Nanobody design against a CBS domain-containing protein

A lysine, followed in the chain by two acidic residues and lying near a leucine, is the landmark of this site on a CBS domain-containing protein from an Elusimicrobiota bacterium. The binder is a 115-residue nanobody. All structures and outcomes here come from computation, not from laboratory measurement.

Target sequence: MICPDCAHVNIDGADNCEECNTDLSAVCAAPQGLTKKIIEGTIADLQPRDAITVDPRQSIPDVIKLMREKKTGCILVVENGDVSGIMTERDLLFGVAGVKDPEDADMMALMHPDPVCLKEDDPVSFAFHHMSVGGFRHIPILRQSGTLGMISARDLLSYLSPPK

Starting nanobody: QVQLQESGGGLVQAGGSLRLSCAVSGITFSNYAFYWYRQAPGKQRELVAIIFIDGIRMYADSAKGRFTISRDNTKNTVYLQMDNLKPEDTAVYYCNAFRGTGDYWGQGTQVTVSS

Folding the sequences together gives this model.
């Protein structure tokens, strides 16, 4: 990085210029790597997939089978065209563990109601915020096509991770 | 030229109902998702409801069970039926159309709910 006072080239992350001892900590606040991707990226860069929807009357075993076939860890519960809630593999696992017969698990009791929806043109920082502060691992997305999509915490982590 | 024109706002007593309309021109209506947003004085604009191109609907917690978004592709109109209105629903309500880089807003319609 270049010192703003003397134009000496310093190593990235230097606290002080080695030539003139100027404090470089404000210059080093420029986004880099992980922070740059969060600030400059949009949710479109996470490549939201089709949201998988289920009717609340479907059996839990059939929903689990559907999730495996579609390779998704999350589904939206849709009743009469209205999104009623969101449910993950973890929610299903806990629900099944709480009953003797998986057919007896109650989808409406297991789901998380009132999911937040973001847009594909929203900043990645919005997804990061909702996942970190709100505790959500999956977020419904309004895609640029006007269709309902989904992103996961795994999608965010993959986007932010360097190769290796 | 894209135009979204909201109507149906006004003054209503608490517990009452209003139906907002958003007439849309200048776009292929069936290709767009639509929202209703609202903004109370001194507050940030907040999402109220979404209707996707396939007719799936989502609602904010504050609207769920009381408000219904719908679309009529033959009339190029989006509706918000608001029932059991409360004073905290007082706001300017905006219709929005979203697709691709197109993000179009109406002028807004005032809804005032008196106690």
């Amino acid at each position: 990085m270049i010192c703003p006072d003397c134009a000496h080239v310093n190593i990235d992350g230097a606290d002080n210029c080695e030539e003139c001892n100027t404090d470089l900590s404000a210059v080093c606040a420029a986004p880099q790597g992980l922070t740059k991707k969060i600030i400059e990226g949009t949710i479109a860069d996470l490549q939201p997939r089709d949201a998988i929807t289920v009717d609340p009357r479907q059996s839990i075993p059939d929903v689990i089978k559907l999730m495996r076939e579609k390779k998704t860890g999350c589904i939206l519960v849709v009743e009469n065209g209205d999104v009623s809630g969101i449910m993950t593999e973890r929610d299903l696992l806990f629900g099944v563990a709480g009953v003797k017969d998986p057919e007896d698990a109650d989808m409406m009791a297991l789901m998380h109601p009132d999911p937040v929806c973001l847009k594909e043109d929203d900043p990645v920082s919005f997804a990061f915020h909702h996942m970190s502060v709100g505790g959500f691992r999956h977020i419904p997305i309004l895609r640029q096509s006007g269709t309902l999509g989904m992103i996961s915490a795994r999608d965010l982590l993959s986007y932010l991770s360097p190769p290796k | 030229q894209v135009q979204l024109q909201e109507s149906g706002g006004g003054l209503v007593q608490a517990g009452g109902s209003l139906r907002l309309s958003c007439a849309v021109s200048g776009i292929t209506f069936s290709n767009y998702a639509f929202y209703w947003y609202r903004q109370a004085p001194g507050k940030q604009r907040e999402l109220v409801a979404i209707i996707f191109i396939d007719g799936i609907r989502m609602y904010a917690d504050s609207a769920k069970g009381r408000f219904t978004i719908s679309r009529d592709n033959t009339k190029n109109t989006v509706y918000l039926q608001m029932d059991n209105l409360k004073p905290e629903d007082t706001a300017v309500y905006y219709c929005n159309a979203f697709r691709g880089t197109g993000d179009y807003w109406g002028q807004g319609t005032q809804v005032t709910v008196s106690s």

Numbering runs sequentially along each chain and follows no antibody scheme. Target residues are labelled as such; all others are the nanobody's. Each candidate is compared with the parent sequence, the best design up to that point.

At the start, CDR2 makes backbone hydrogen bonds to target Gly81, Val83 and Gly146. Tyr35 in CDR1 and Phe98 in CDR3 both rest against target Lys119 and Leu142.

Candidate 1. Asn31→Thr + Tyr59→Arg — predicted call: better. In CDR2, Tyr59 only brushes target Asp82, whereas arginine forms a salt bridge with it. In CDR1, a faint contact with target Ser145 disappears. The new charge pair is a plausible cause, though the replacements are not tested separately. Both enter the parent sequence.

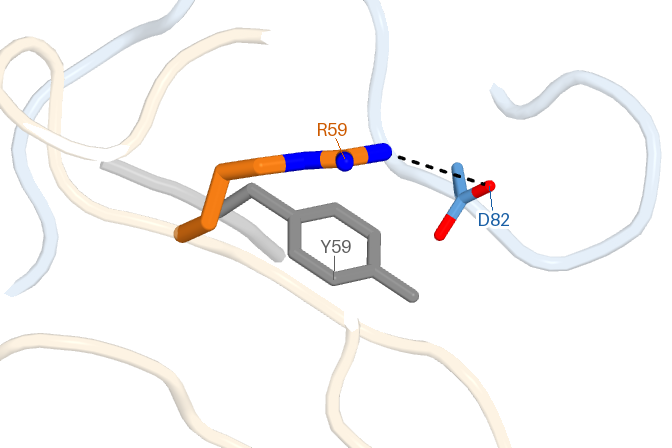
Tyr59→Arg beside target Asp82, with the old side chain gray, the new one orange and target residues blue. Each close-up shows one of several predicted models, with close polar atoms joined by dashes; some don't hold up in repeat predictions, and the text doesn't count them.

Candidate 2. Tyr35→Trp + Arg59→Glu: predicted binding deteriorates sharply, and no reliable pose emerges. Tryptophan may be too bulky for the space by target Lys119 and Leu142, while glutamate would put a negative charge where arginine pairs with target Asp82. The parent sequence stays.

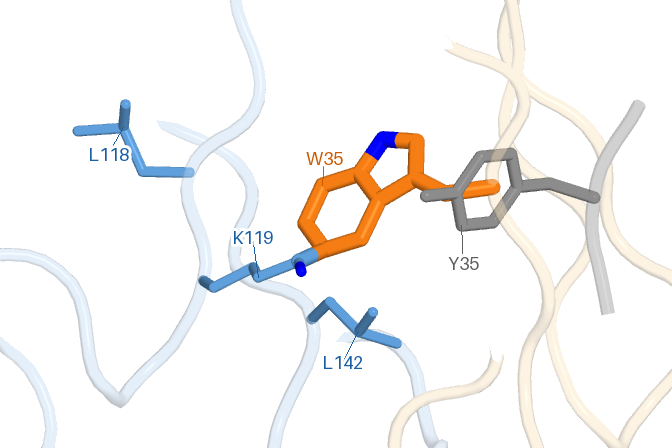
Tyr35→Trp with target Leu118, Lys119 and Leu142.

Candidate 3. Against the target, the Ile53→Val + Phe98→Leu variant is predicted to perform worse than the parent sequence. The Phe98 ring spans target Lys119, Asp121, Leu142, Arg143 and Gln144; leucine reaches only Leu142. In CDR2, Val53 keeps the backbone bond to target Gly146 but loses target Thr147. Both replacements shrink the contact surface, which probably explains the decline.

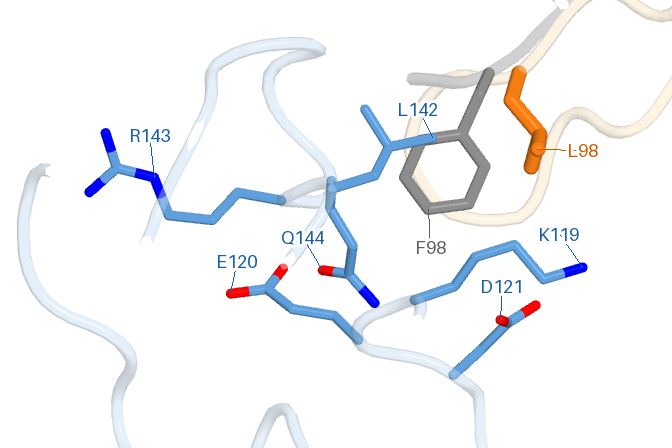
Phe98→Leu with target Lys119, Asp121, Leu142 and Gln144.

Candidate 4. Under Ala33→Glu + Tyr35→Glu, predicted affinity falls steeply, and the nanobody cannot be placed with confidence. In the parent sequence, Ala33 of CDR1 sits against target Gly146, and Tyr35 against target Lys119 and Leu142. Despite the nearby lysine, burying two carboxylates against this largely nonpolar surface is likely costly.

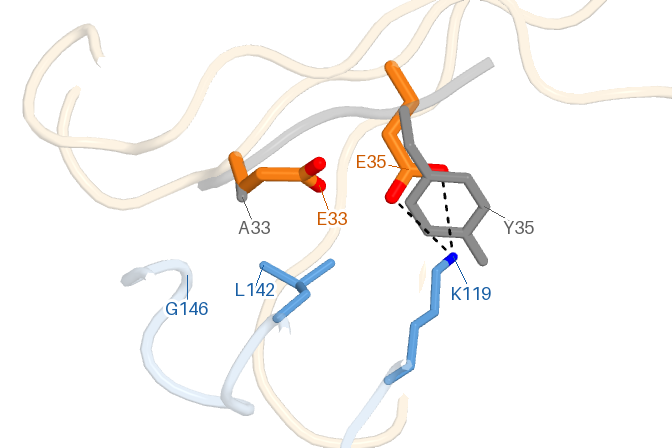
Ala33→Glu + Tyr35→Glu with target Lys119, Leu142 and Gly146.

Candidate 5. Phe98→Glu + Thr101→Ser — predicted call: worse. Glu98 gains a salt bridge with target Lys119, but approaches the like-charged target Asp121 and gives up the ring's wider packing. Ser101 in CDR3 loses only a marginal contact with target Gln144. One charge pair apparently does not repay these losses.

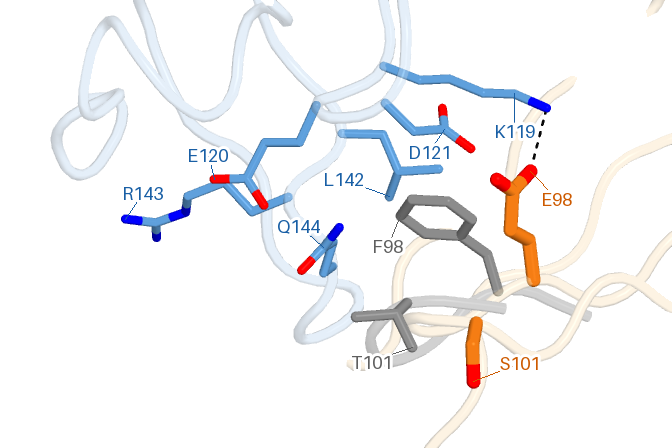
Phe98→Glu + Thr101→Ser with target Lys119, Asp121 and Gln144.

Candidate 6. Arg57→His + Arg99→Tyr: predicted binding weakens greatly, leaving no dependable pose. Arg57 in CDR2 forms a salt bridge with target Asp82 and hydrogen bonds to the backbone of target Asn80, Gly81 and Val83. Histidine is shorter and mostly uncharged. Since Arg99 in CDR3 merely grazes target Gln144, position 57 is the likelier cause.

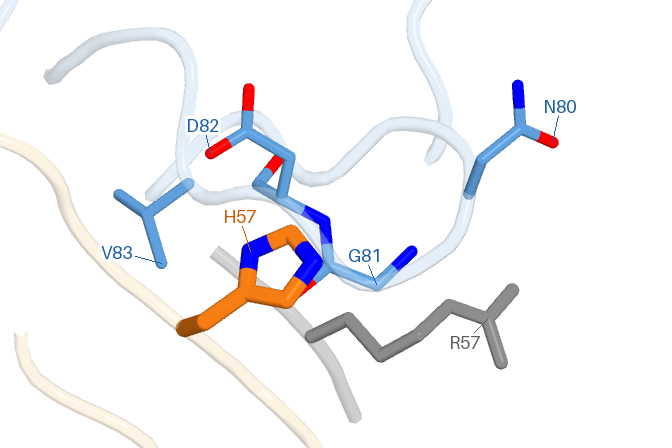
Arg57→His with target Asn80, Gly81, Asp82 and Val83.

Candidate 7. The Phe98→Ala + Arg99→Ser variant is expected to perform far worse than the parent sequence. Alanine retains just a trace of contact with target Leu142, and Ser99 is as peripheral as the arginine. Ala33 picks up packing on that leucine, evidently too little to replace the ring.

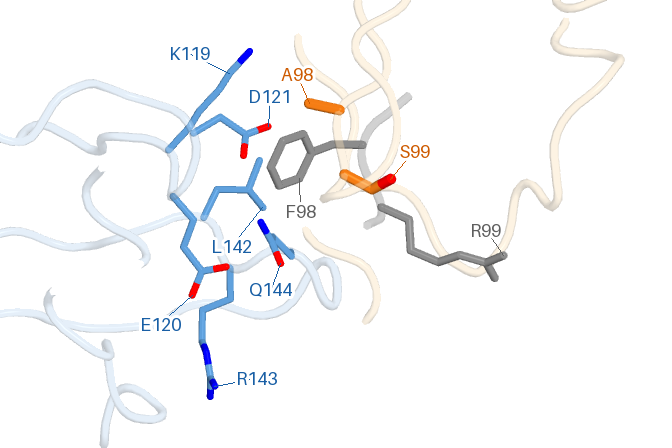
Phe98→Ala + Arg99→Ser with target Lys119, Asp121, Leu142 and Gln144.

Candidate 8. Under Ile53→Thr + Arg59→Tyr, predicted affinity drops a long way. The pose shifts: position 53 leaves target Gly146 and Thr147, losing its backbone bond, and ends up just within reach of target Asp114. Tyr59 loses the salt bridge with target Asp82. The starting design holds its pose with Tyr59, so suspicion falls on the polar threonine.

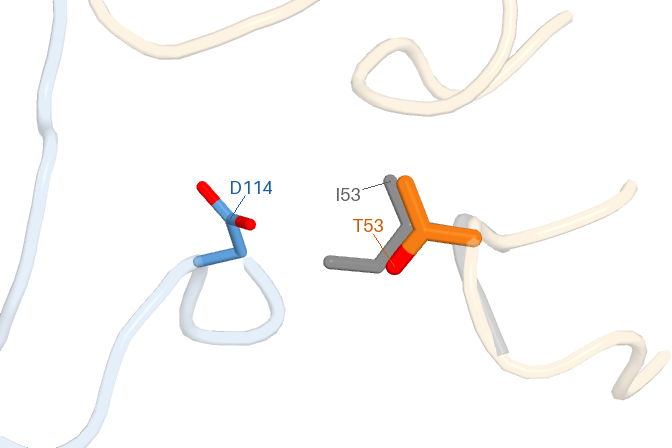
Ile53→Thr near target Asp114, with the old binder laid onto the new pose.

Candidate 9. Ile53→Thr + Phe98→Arg — predicted call: far worse. Here Thr53 keeps the backbone bond to target Gly146 and adds another hydrogen bond to it, but loses packing on target Thr147. Arg98 pairs with target Asp121 while sitting close to the positive target Lys119. Extra polar bonds seem not to offset the lost packing, though the blame cannot be divided.

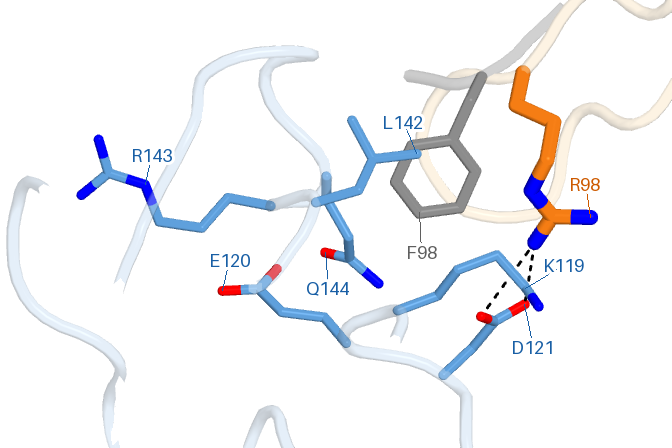
Phe98→Arg with target Lys119, Asp121 and Leu142.

Candidate 10. Tyr35→Pro + Phe98→Tyr: predicted binding improves over the parent sequence. Tyr98 keeps most of the ring's packing and adds hydrogen bonds to the side chain and backbone of target Asp121. Pro35 still touches target Leu142 but releases target Lys119, which now packs against framework Tyr37, hydrogen-bonds to Asn96 and pairs with Asp103, both in CDR3. The smaller residue may make room for this network. Although Arg59 loses its salt bridge, both replacements are carried forward.

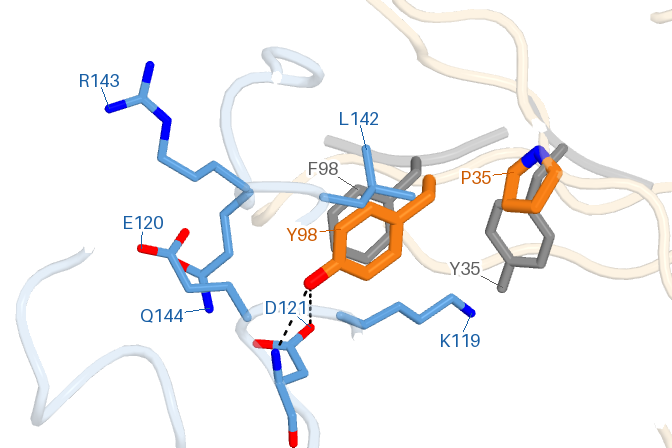
Tyr35→Pro + Phe98→Tyr with target Lys119, Asp121, Leu142 and Gln144.

Candidate 11. Against the target, the Met58→Phe + Tyr98→Glu variant is predicted to do worse than the new parent sequence. Glu98 trades hydrogen bonds with target Asp121 for likely repulsion, and pairs with target Lys119 as Tyr37 and Asp103 lose it. In CDR2, Phe58 keeps target Val83, Pro115 and Cys117 but exchanges target Pro140 for Val116. The glutamate looks the more disruptive, echoing candidate 5.

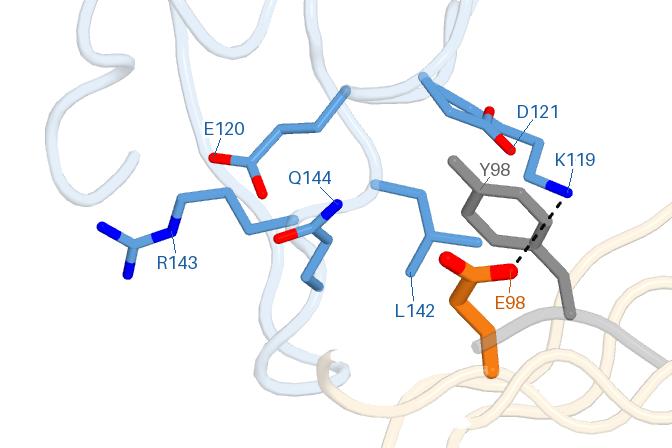
Tyr98→Glu with target Lys119, Asp121 and Leu142.

Candidate 12. Under Phe52→Leu + Tyr98→Leu, predicted affinity moves far downward. Phe52 in CDR2 covers target Leu142, Thr147 and Leu148; leucine reaches only the last. Leu98 loses target Lys119 and Asp121, and Ile53 loses its hold on target Gly146. Scattered new hydrophobic contacts seem a poor substitute for two broad rings.

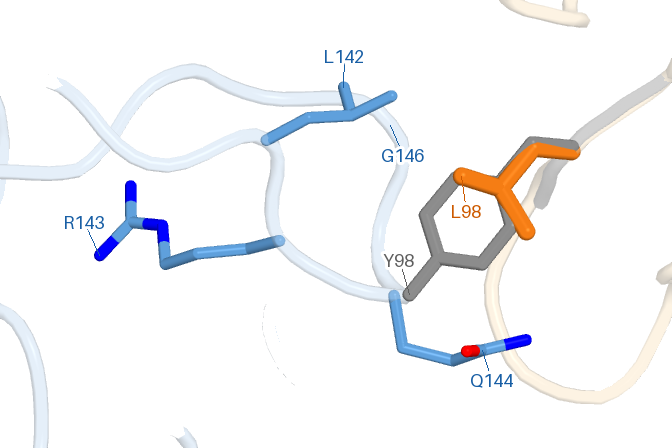
Tyr98→Leu with target Leu142, Gln144 and Gly146, the old binder laid onto the new pose.

Candidate 13. Arg59→His + Gly100→Thr — predicted call: about the same. In CDR3, Thr100 keeps the backbone bond to target Gln144 and adds a second hydrogen bond there. Position 59 is marginal both before and after, suggesting that its charge is dispensable in this background. The added bond brings no clear net gain, and the parent sequence stays.

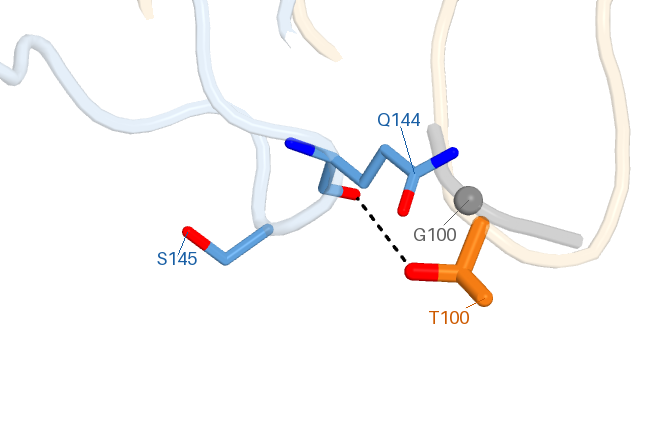
Gly100→Thr with target Gln144 and Ser145.

Candidate 14. Phe52→Arg + Arg57→Asn: predicted binding deteriorates severely, with no trustworthy pose. A charge replaces the ring lying on target Leu142 and Leu148, and a short neutral amide replaces the partner of target Asp82. Either could unseat CDR2.

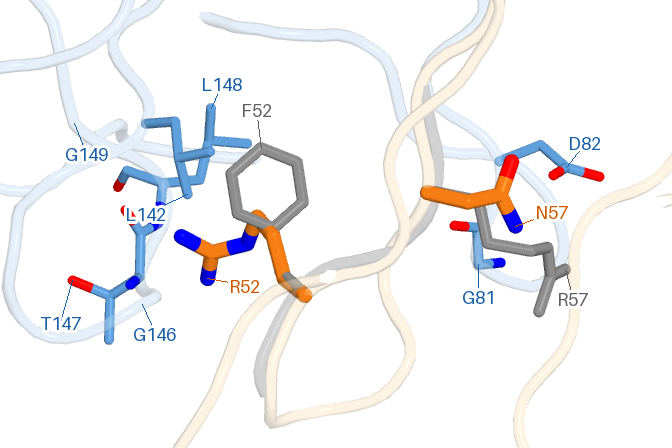
Phe52→Arg + Arg57→Asn with target Asp82, Leu142 and Leu148, the variant laid onto the earlier design's pose.

Candidate 15. The Arg57→Gly + Tyr98→Ile variant is predicted to perform far below the parent sequence. Gly57 preserves the backbone bonds to target Gly81 and Val83 but loses target Asn80 and Asp82. Ile98 only skims the surface and cannot hydrogen-bond to target Asp121 as tyrosine does, while Asn96 and Asp103 release target Lys119. Backbone pairing appears insufficient once both side chains go.

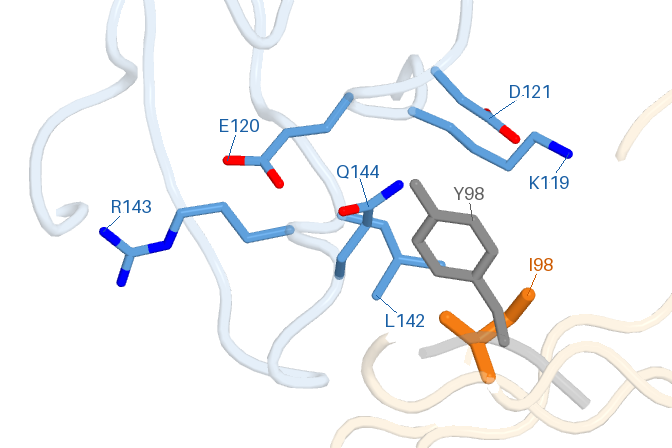
Tyr98→Ile with target Lys119, Asp121, Leu142 and Gln144.

Candidate 16. Under Pro35→Tyr + Ile53→Val, predicted affinity moves downward. The restored Tyr35 packs on and hydrogen-bonds to target Lys119, while Tyr37 and Asn96 lose it. Val53 keeps the contacts with target Gly146 and Thr147. This hints that a smaller residue 35 suits the Tyr98 background, but valine also features in candidate 3 and may share the cost.

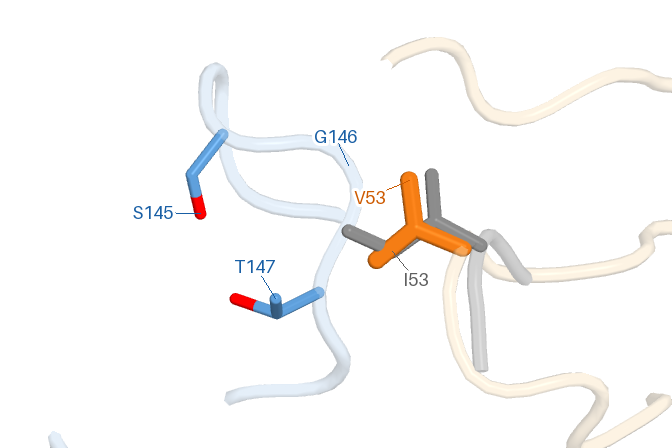
Ile53→Val with target Ser145, Gly146 and Thr147.

Candidate 17. Pro35→Leu + Tyr98→Arg — predicted call: little difference. Leu35 maintains packing on target Leu142. Arg98 packs on target Lys119 and replaces the hydrogen bonds to target Asp121 with a salt bridge, which may compensate as Tyr37, Asn96 and Asp103 lose the lysine. Arginine is thus tolerable here, so candidate 9 may have suffered from Thr53 or the neighbouring Tyr35. The parent sequence is kept.

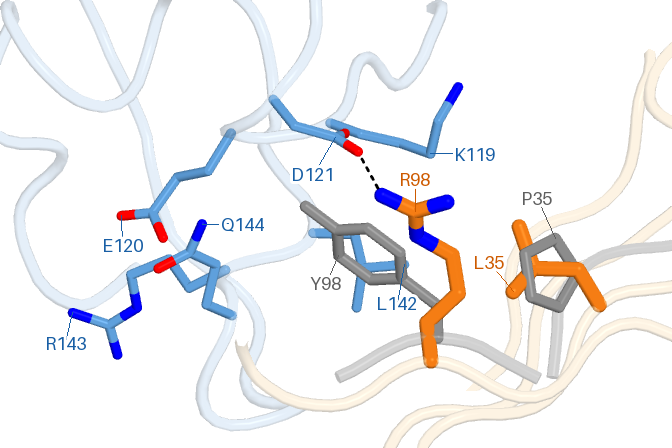
Pro35→Leu + Tyr98→Arg with target Lys119, Asp121 and Leu142.

Candidate 18. Ala33→Asn + Ile56→His: predicted binding falls far below that of the parent sequence, and the pose becomes uncertain. Ile56 in CDR2 only lightly touches target Thr53, Gly81, Val83 and Leu148, whereas Ala33 fits directly against target Gly146. As in candidate 4, a larger polar residue 33 may crowd that backbone, though histidine could contribute.

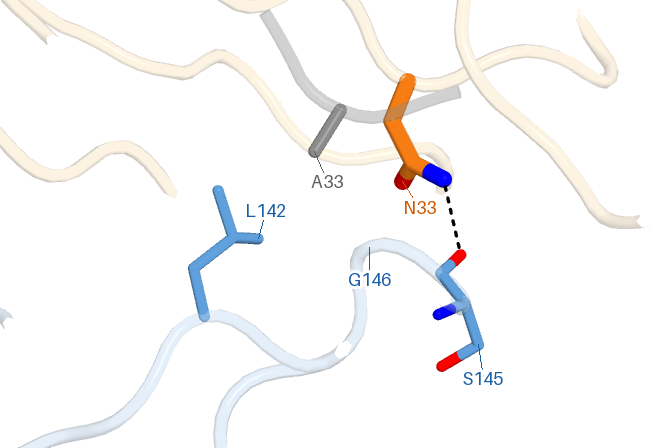
Ala33→Asn with target Leu142, Ser145 and Gly146.

The best design overall is candidate 10, carrying Asn31→Thr + Tyr35→Pro + Tyr59→Arg + Phe98→Tyr. Its interface is confidently modelled, and it is predicted to bind far better than the starting nanobody.

Final sequence: QVQLQESGGGLVQAGGSLRLSCAVSGITFSTYAFPWYRQAPGKQRELVAIIFIDGIRMRADSAKGRFTISRDNTKNTVYLQMDNLKPEDTAVYYCNAYRGTGDYWGQGTQVTVSS

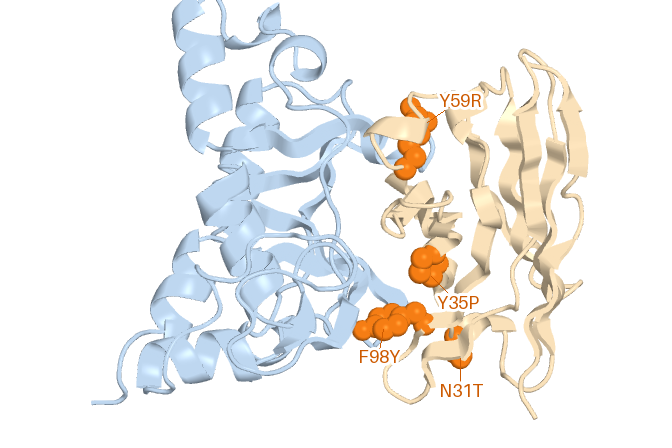
The whole final complex, with the target pale blue, the binder pale orange and side chains that differ from the start as orange spheres.

Because every candidate pairs two replacements, preferences at single positions are inferences. The predictions favor a residue 98 that both packs against target Lys119 and bonds to target Asp121. Tyrosine does this in the best design, and arginine matches it when paired with Leu35. Alongside it, they favor a nonpolar residue 35, smaller than tyrosine, on target Leu142.

In CDR2, the predictions favor keeping the Phe52 ring over target Leu142 and Leu148, the hydrophobic Ile53 against target Gly146 and Thr147, and the long, positive Arg57 at target Asp82. Met58 supplies nonpolar packing around target Val83 and Cys117. In CDR1, residue 33 is best left small, while positions 59 and 100 allow some latitude.

They disfavor acidic residues at 33, 35, 59 and 98, tryptophan at 35, threonine at 53, shorter side chains at 57, and aliphatic substitutes for the rings at 52 and 98. On this surface, added polar bonds are most promising when the packing around them survives.